User: The target is the salivary secreted peptide from Chalcidoidea, and the sequence shown may be one domain of it.

Target: MTSQYVFILAVFATLAVTFANNDLIIGDHVAGDRLLQLEHIEKDAAWWGEKGSITRTFEGDTFAKITMVRALDKHDNGHGATAEIIAGGVGHSYVTIKFVSERLRGIDFIVEIYGK
Starting binder, a 75-residue minibinder: SLLREIYEWLRRRTRERLRQTRREIERVRMFLRAREEAGRVDEEADAYDRAQIAELQAYEAQLIAIIAELERRLQ

A model of the two together, with the target as the first chain:
Amino acid sequence: MTSQYVFILAVFATLAVTFANNDLIIGDHVAGDRLLQLEHIEKDAAWWGEKGSITRTFEGDTFAKITMVRALDKHDNGHGATAEIIAGGVGHSYVTIKFVSERLRGIDFIVEIYGK
Amino acid sequence: SLLREIYEWLRRRTRERLRQTRREIERVRMFLRAREEAGRVDEEADAYDRAQIAELQAYEAQLIAIIAELERRLQ
Repeated sequence: MTSQYVFILAVFATLAVTFANNDLIIGDHVAGDRLLQLEHIEKDAAWWGEKGSITRTFEGDTFAKITMVRALDKHDNGHGATAEIIAGGVGHSYVTIKFVSERLRGIDFIVEIYGK
Repeated sequence: SLLREIYEWLRRRTRERLRQTRREIERVRMFLRAREEAGRVDEEADAYDRAQIAELQAYEAQLIAIIAELERRLQ
């Protein structure tokens, strides 16, 4: 009886551990697309504990429309930042992404933008 | 019984989490493949992605073991 409850608690604990990944992926590769930009977005944590925020506009070349955007959070320890597209994106020649960190955590993303 | 119902619920949730974990592994592999195909391999980004895959695969193994134990208890 006690071992049944310990097992159940262990399963709950295991299920609780896994949803800290804040990566962003929008769109898909299409035939003929190419990497337009590969950039590193970084901001150190504020020592006073304020959440960090960066808003960045990524402009492709003049003739390309975005086919895929991805932002990989290099913090993958359950306390990563979030990335959200707030303007542009797939089908546009630009994308604006807002990055927000946890308190006492920095922002550290790799952003890849594809288009044709 | 209540216990059987709890085990069945946990099995469903654990199976769902396993599917989610497998999708995440594939998504990270897609980042690795996309850089390789674009000729823009970055050793640091590759190592980071492969380490993330290894962590996810360790978690996947835990979920598989939990499902097997739940199936044993439900027999």

Every complex discussed here is a computed model, and whether a swap strengthens or weakens binding is likewise predicted from those models, not measured.

The first candidate carries R13S and F31R, both in the binder's helix 1. How do they change affinity for the target?

Advisor: They probably lower it, by prediction. Position 13 matters little to the contacts: Arg13 only grazes the target's Leu15, and so does Ser13. Phe31 packs against the target's Ile25 and Arg70, both in strands. Arg31 keeps only Arg70, and now two positive charges sit close together, which may be part of the cost. The modelled pose also shifts, and with two swaps at once neither can be blamed alone. The starting design stays the best design so far.

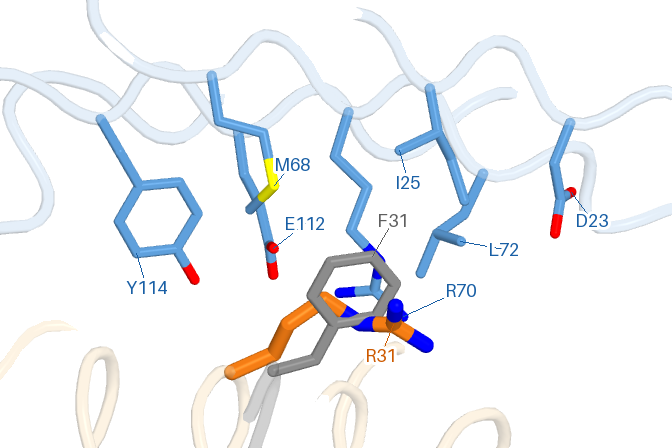
F31R in close-up, with the old side chain gray, the new one orange and target residues including Ile25, Arg70 and Tyr114 blue. In every panel, a dashed line is a polar contact in that particular model; a bond that most other predictions lack is treated as absent in the text.

User: Take F31R by itself, then, on the starting design. How's binding affected?

Advisor: Negatively, according to the prediction. This candidate isolates the swap, so losing Phe31 is enough to make the design worse without any help from position 13. The model doesn't settle on a trustworthy placement for Arg31, so its new contacts can't be read. What is known is what was there before: an aromatic ring against Ile25 and Arg70. A positive side chain is a poor replacement for that, probably because it can't offer the same greasy surface and faces a like charge. The starting design is kept.

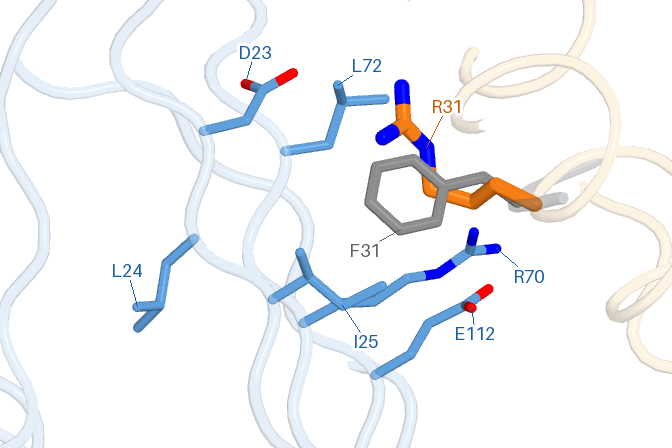
F31R laid onto the earlier design's pose, near the target's Ile25, Arg70 and Glu112.

User: Next come R17E in helix 1 and E69P in helix 2. Do these substitutions tend to improve or spoil binding to the target?

Advisor: They are predicted to spoil it. In the starting design, Arg17's side chain hydrogen-bonds to the backbone of the target's Leu15 and packs on that residue, while Glu69 packs on the target's Phe7. Neither replacement has a reliable modelled position. Proline tends to disrupt a helix, so E69P may be doing damage, but R17E also reverses a charge at a working contact. The pair can't be separated here, and the starting design remains the one to beat.

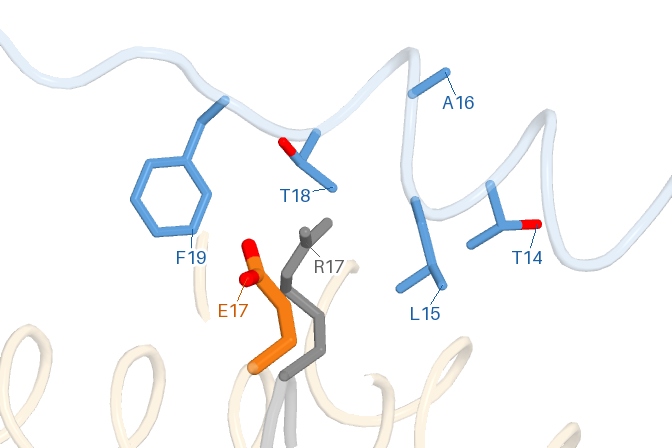
R17E in close-up, with the target's Leu15, Ala16 and Phe19 among the residues drawn.

User: Would F31R, combined this time with R40E in the loop between the helices, help or hurt the interaction with the target?

Advisor: Hurt, the models suggest. Arg40 had only a slight contact with the target's Leu35, so little was at stake there, whereas Phe31 was packing on Ile25 and Arg70. The new side chains aren't placed with any certainty. Since F31R alone is already predicted to be harmful, it could account for the result; what R40E adds is unknown. The best design so far is still the starting one.

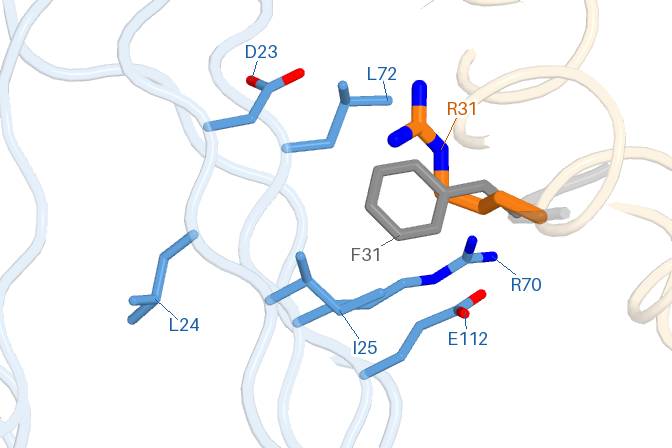
F31R laid onto the earlier design's pose, beside the target's Ile25, Arg70 and Leu72.

User: Now T14A and E24Q in helix 1, with R40M in the loop. How do they change affinity for the target?

Advisor: They probably leave it unchanged. Thr14 and Ala14 both make only marginal contact with the target, mainly at Leu15. Glu24 sat near the target's Asp23, negative beside negative; Gln24 removes that clash of charge but finds no lasting partner. Met40 does gain something, packing on Leu35 where Arg40 had only brushed it. That is sensible for a nonpolar side chain beside a leucine, yet the trio earns no predicted advantage, so the starting design carries on.

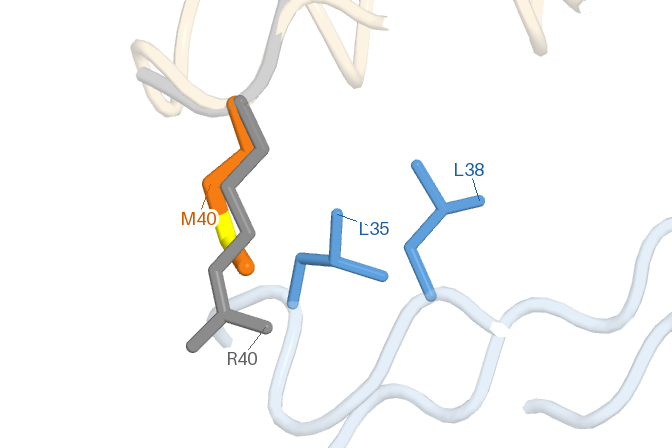
R40M in close-up, next to the target's Leu35 and Leu38.

User: How's binding affected by E44D, near the start of helix 2?

Advisor: It isn't, really, as far as the prediction goes. Glu44 makes no steady contact with the target in this pose, and neither does Asp44. The swap keeps the negative charge and shortens the side chain, so a flat result fits. The starting design is retained.

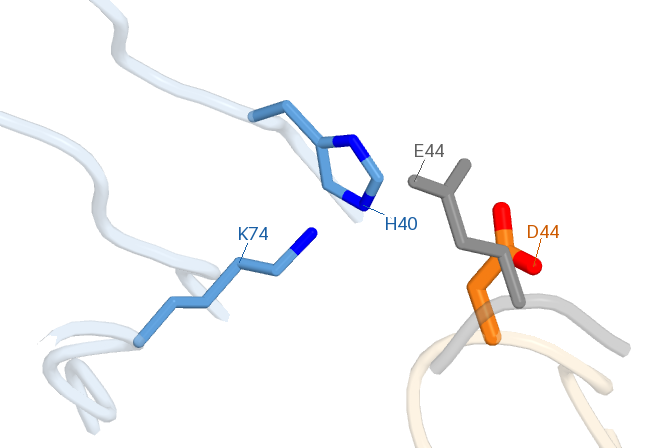
E44D in close-up, with the target's His40 and Lys74 drawn.

User: And E8R in helix 1, which turns a negative side chain positive: does it tend to improve or spoil binding?

Advisor: It seems to do neither in the computed ranking. Neither Glu8 nor Arg8 has a steady partner on the target. Even a full charge reversal can be expected to matter little where the side chain isn't touching the other protein. Nothing is carried forward.

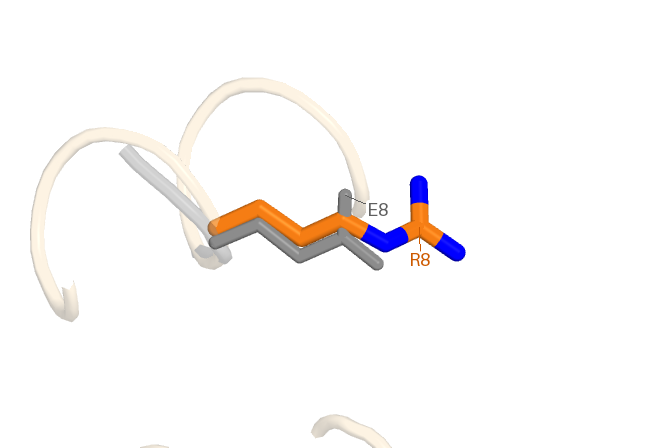
E8R in close-up, with no target residue near enough to be drawn.

User: Would E24Q in helix 1 together with Y48H in helix 2 help or hurt?

Advisor: Neither, really, by prediction. Gln24 escapes the nearby negative charge of Asp23 and just reaches the target's Asn21. Tyr48 had been packing on the target's Leu72, and His48 loses that contact. The contacts don't explain why the loss goes unpunished; a small benefit at 24 might offset it, or this contact may simply count for little in this pose. The starting design still leads.

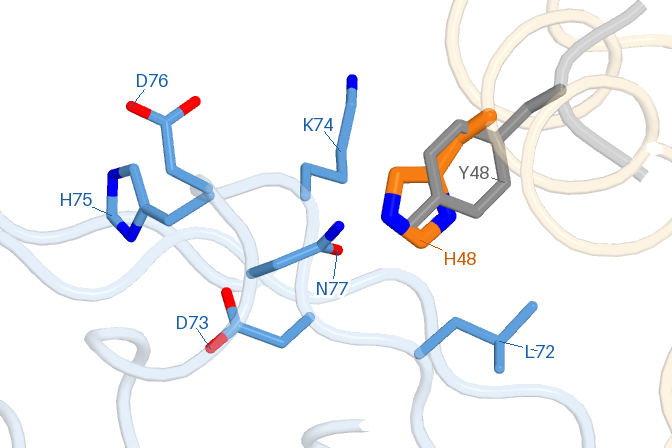
Y48H in close-up, around the target's Leu72, Lys74 and His75.

User: Three swaps in helix 2 now: E55D, I66F and R73V. How do they change affinity for the target?

Advisor: They probably lower it. Glu55 had no steady contact, but Ile66 packs on the target's Val11 and Thr14, and Arg73 packs on Phe7. None of the replacements has a dependable modelled position. Phe66 is larger than the isoleucine it replaces and may not fit the same space, though Val73 also gives up a long side chain at a contact. Which one matters isn't resolved, and the starting design stands.

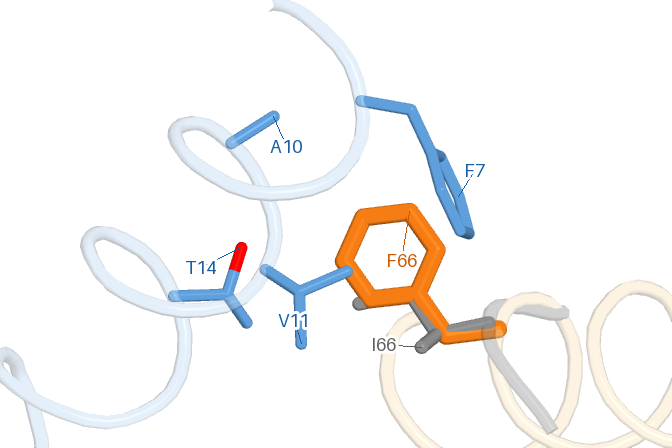
I66F laid onto the earlier design's pose, near the target's Phe7, Val11 and Thr14.

User: How's binding affected by I6Y and L10W, both in helix 1?

Advisor: Very negatively, the prediction says; this is a large drop. Ile6 packs on the target's Ile8, and Leu10 on Ile8, Val11 and Phe12, all in a target helix. Both swaps stay largely nonpolar, so greasiness alone doesn't rescue them. The likelier trouble is bulk, with two large aromatic side chains replacing smaller ones, but the new side chains can't be placed confidently and the two swaps aren't separated. The starting design remains the best.

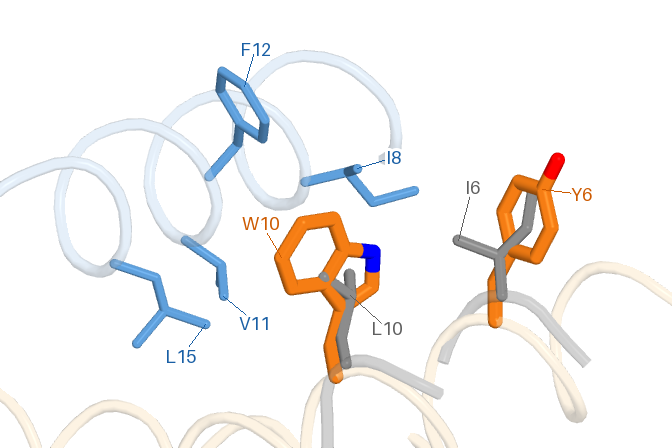
L10W and I6Y in close-up, against the target's Ile8, Val11 and Phe12.

User: Does D42K, in the loop, tend to improve or spoil binding to the target?

Advisor: It is predicted to improve it, and by a wide margin. Asp42 had no steady contact. Lys42 packs on the target's Ile110, plausibly through the long nonpolar part of its side chain. The pose shifts as well: Met30 now packs on His29, while Phe31 and Ala34 both reach Tyr114. The gain may therefore owe as much to the resettled helix 1 as to the lysine's own contact. D42K is carried forward as the best design so far.

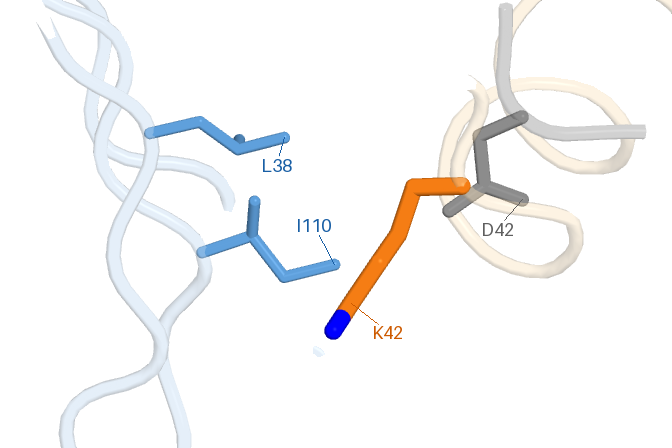
D42K in close-up, with the target's Leu38 and Ile110.

User: On top of that, would F31W and R35Y in helix 1, plus L70I in helix 2, help or hurt?

Advisor: Hurt, and badly, in the prediction. Phe31 was packing on Ile25, Met68, Arg70 and Tyr114; Trp31 keeps only Ile25 and Arg70. Arg35 had a salt bridge with the target's Glu112, and Tyr35 packs on Leu35 instead. Ile70 still packs on Phe7, as Leu70 did. Met30 also loses His29. An uncharged tyrosine can't replace the salt bridge, which may contribute, but the three swaps came together. The D42K design is kept.

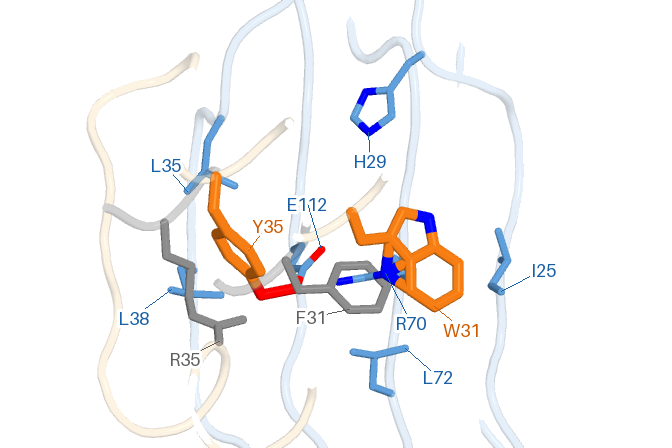
F31W and R35Y in close-up, among the target's Ile25, Leu35, Arg70 and Glu112.

User: How does E55D alone, in helix 2, change affinity for the target?

Advisor: It probably leaves it unchanged. Glu55 just touches the target's Phe19, and Asp55 packs on it a little more firmly. The charge is the same, and the closer contact brings no predicted benefit. The D42K design still leads.

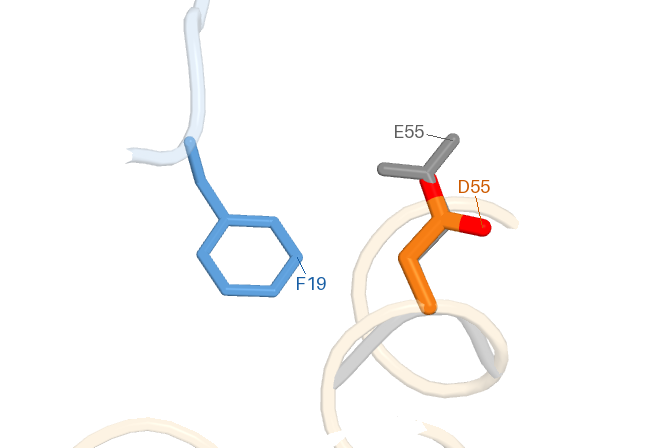
E55D in close-up, beside the target's Phe19.

User: How's binding affected when E55D is joined by R13F and R35I in helix 1?

Advisor: Negatively again, with a large predicted loss. E55D was neutral alone on this same design, so suspicion falls on the other two, or on the combination. Arg13 only grazed Leu15. Arg35 had more to lose: its salt bridge with Glu112, which a nonpolar isoleucine can't form. Still, the new side chains have no reliable positions, so this remains an inference. The best design so far doesn't change.

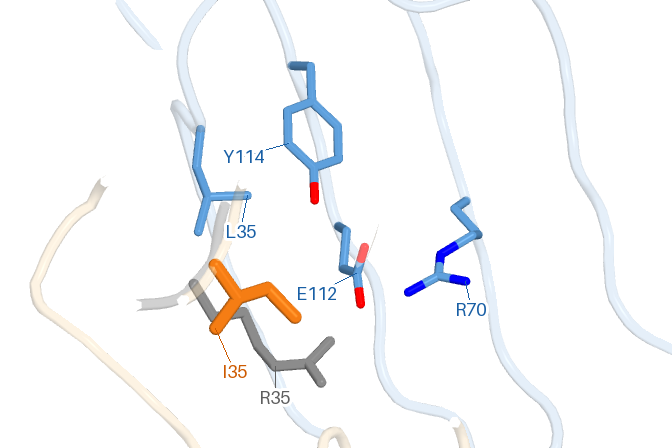
R35I in close-up, near the target's Arg70, Glu112 and Tyr114.

User: Do R40M in the loop and E55Q in helix 2 tend to improve or spoil binding to the target?

Advisor: They are predicted to improve it, by a clear step. Arg40 was packing on Leu35 and Leu38; Met40 covers Leu35, Leu36, Gln37 and Leu38, a strand where a flexible nonpolar side chain suits the leucines. Gln55 packs on Phe19, which Glu55 only touched, and it does so without a charge. The credit is shared, since neither swap was tried alone here. Both are carried forward with D42K.

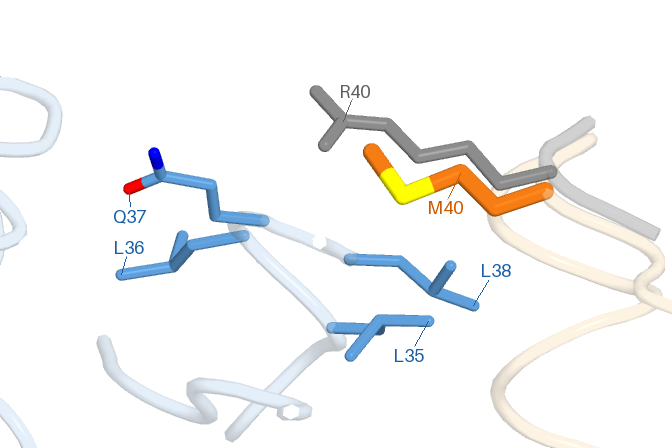
R40M in close-up, along the target's Leu35, Leu36, Gln37 and Leu38.

User: Would E24Q in helix 1, now on its own, help or hurt?

Advisor: Neither, really, the models indicate. Glu24 has no steady contact in this design, and Gln24 merely brushes the target's Asn21. A polar side chain near an asparagine is reasonable, but so slight a touch would be expected to change little. The best design so far keeps Glu24.

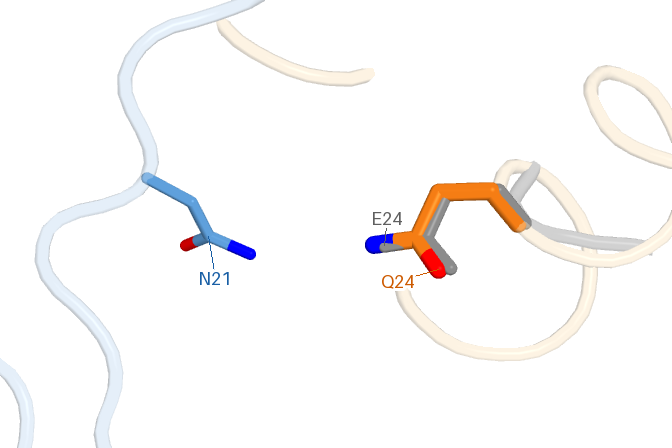
E24Q in close-up, with the target's Asn21.

User: How do M30F in helix 1 and E44D and Q62A in helix 2 change affinity for the target?

Advisor: They probably raise it, by a clear step. Met30 packs on His29 alone, whereas Phe30 packs on His29, Met68 and Tyr114. Asp44 keeps the salt bridge with the target's Lys74 that Glu44 made, and position 62 has no steady contact either way. Lys42 now lies near Lys74, a pairing of like charges that doesn't cancel the gain. The wider aromatic contact at 30 is the most visible improvement, though the swaps weren't separated. All three are carried forward.

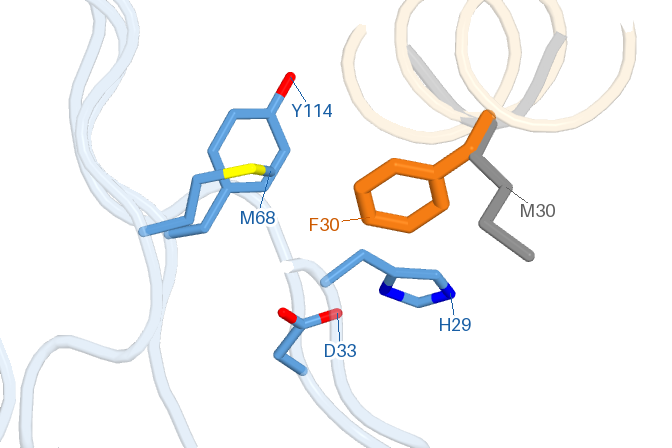
M30F in close-up, with the target's His29, Asp33, Met68 and Tyr114.

User: How's binding affected by Y59Q in helix 2?

Advisor: Negatively, by prediction, and here a single swap is responsible. Tyr59's side chain hydrogen-bonds to the backbone of Thr14 and packs on Thr14, Val17 and Phe19. Gln59 keeps the hydrogen bond but packs only on Phe19, and the binder's Leu56 loses its own contact with Phe19. The lost aromatic surface probably matters, since the hydrogen bond survives. Tyr59 stays.

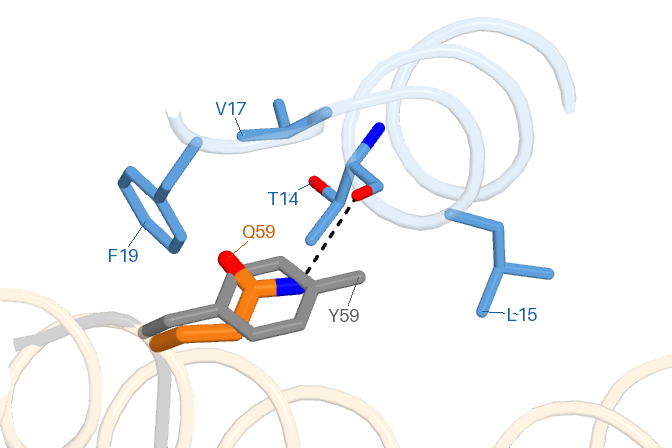
Y59Q in close-up, around the target's Thr14, Val17 and Phe19.

User: Which design is the overall best, then?

Advisor: The one carrying M30F, R40M, D42K, E44D, E55Q and Q62A, predicted to bind far better than the starting design.

Final binder: SLLREIYEWLRRRTRERLRQTRREIERVRFFLRAREEAGMVKEDADAYDRAQIAQLQAYEAALIAIIAELERRLQ

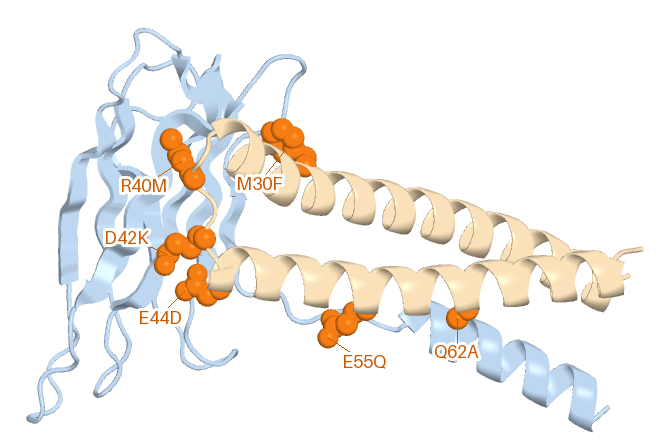
The whole final complex, with the target pale blue, the binder pale orange and the side chains that differ from the start shown as orange spheres.

User: What does this target want from a binder?

Advisor: The predictions favor two helices that cover the target's nonpolar helix and also reach its strands. Along that helix, Ile6, Leu10 and Ile66 meet Ile8, Val11, Phe12 and Thr14. Medium-sized nonpolar side chains are the safer choice there: the candidates with larger aromatics did worse, though always with several swaps at once.

Position 59 wants tyrosine, for its packing as well as its hydrogen bond. Position 31 wants phenylalanine against Ile25, Met68, Arg70 and Tyr114. Arginine there is predicted to be harmful even alone, while tryptophan was seen only in a poor combination. Phenylalanine at 30 looks useful beside it, with the credit shared.

In the loop, lysine at 42 accompanies the largest predicted gain, and methionine at 40 suits the leucines of the strand, although it brought no benefit in an earlier combination. Charge helps where it has a partner: Arg35 with Glu112, and Asp44 with Lys74. Both candidates that removed Arg35 fell far behind, but neither tested it alone. Arg17, bonded to the backbone of Leu15, also looks worth keeping, with similar doubt.

What to avoid, then, is charge in the aromatic patch at 31, extra bulk against the target's helix, and proline within the binder's helix 2, the last resting on one mixed candidate. Positions with little contact, such as 8 and 24, appear tolerant, so changes there are expected to gain little.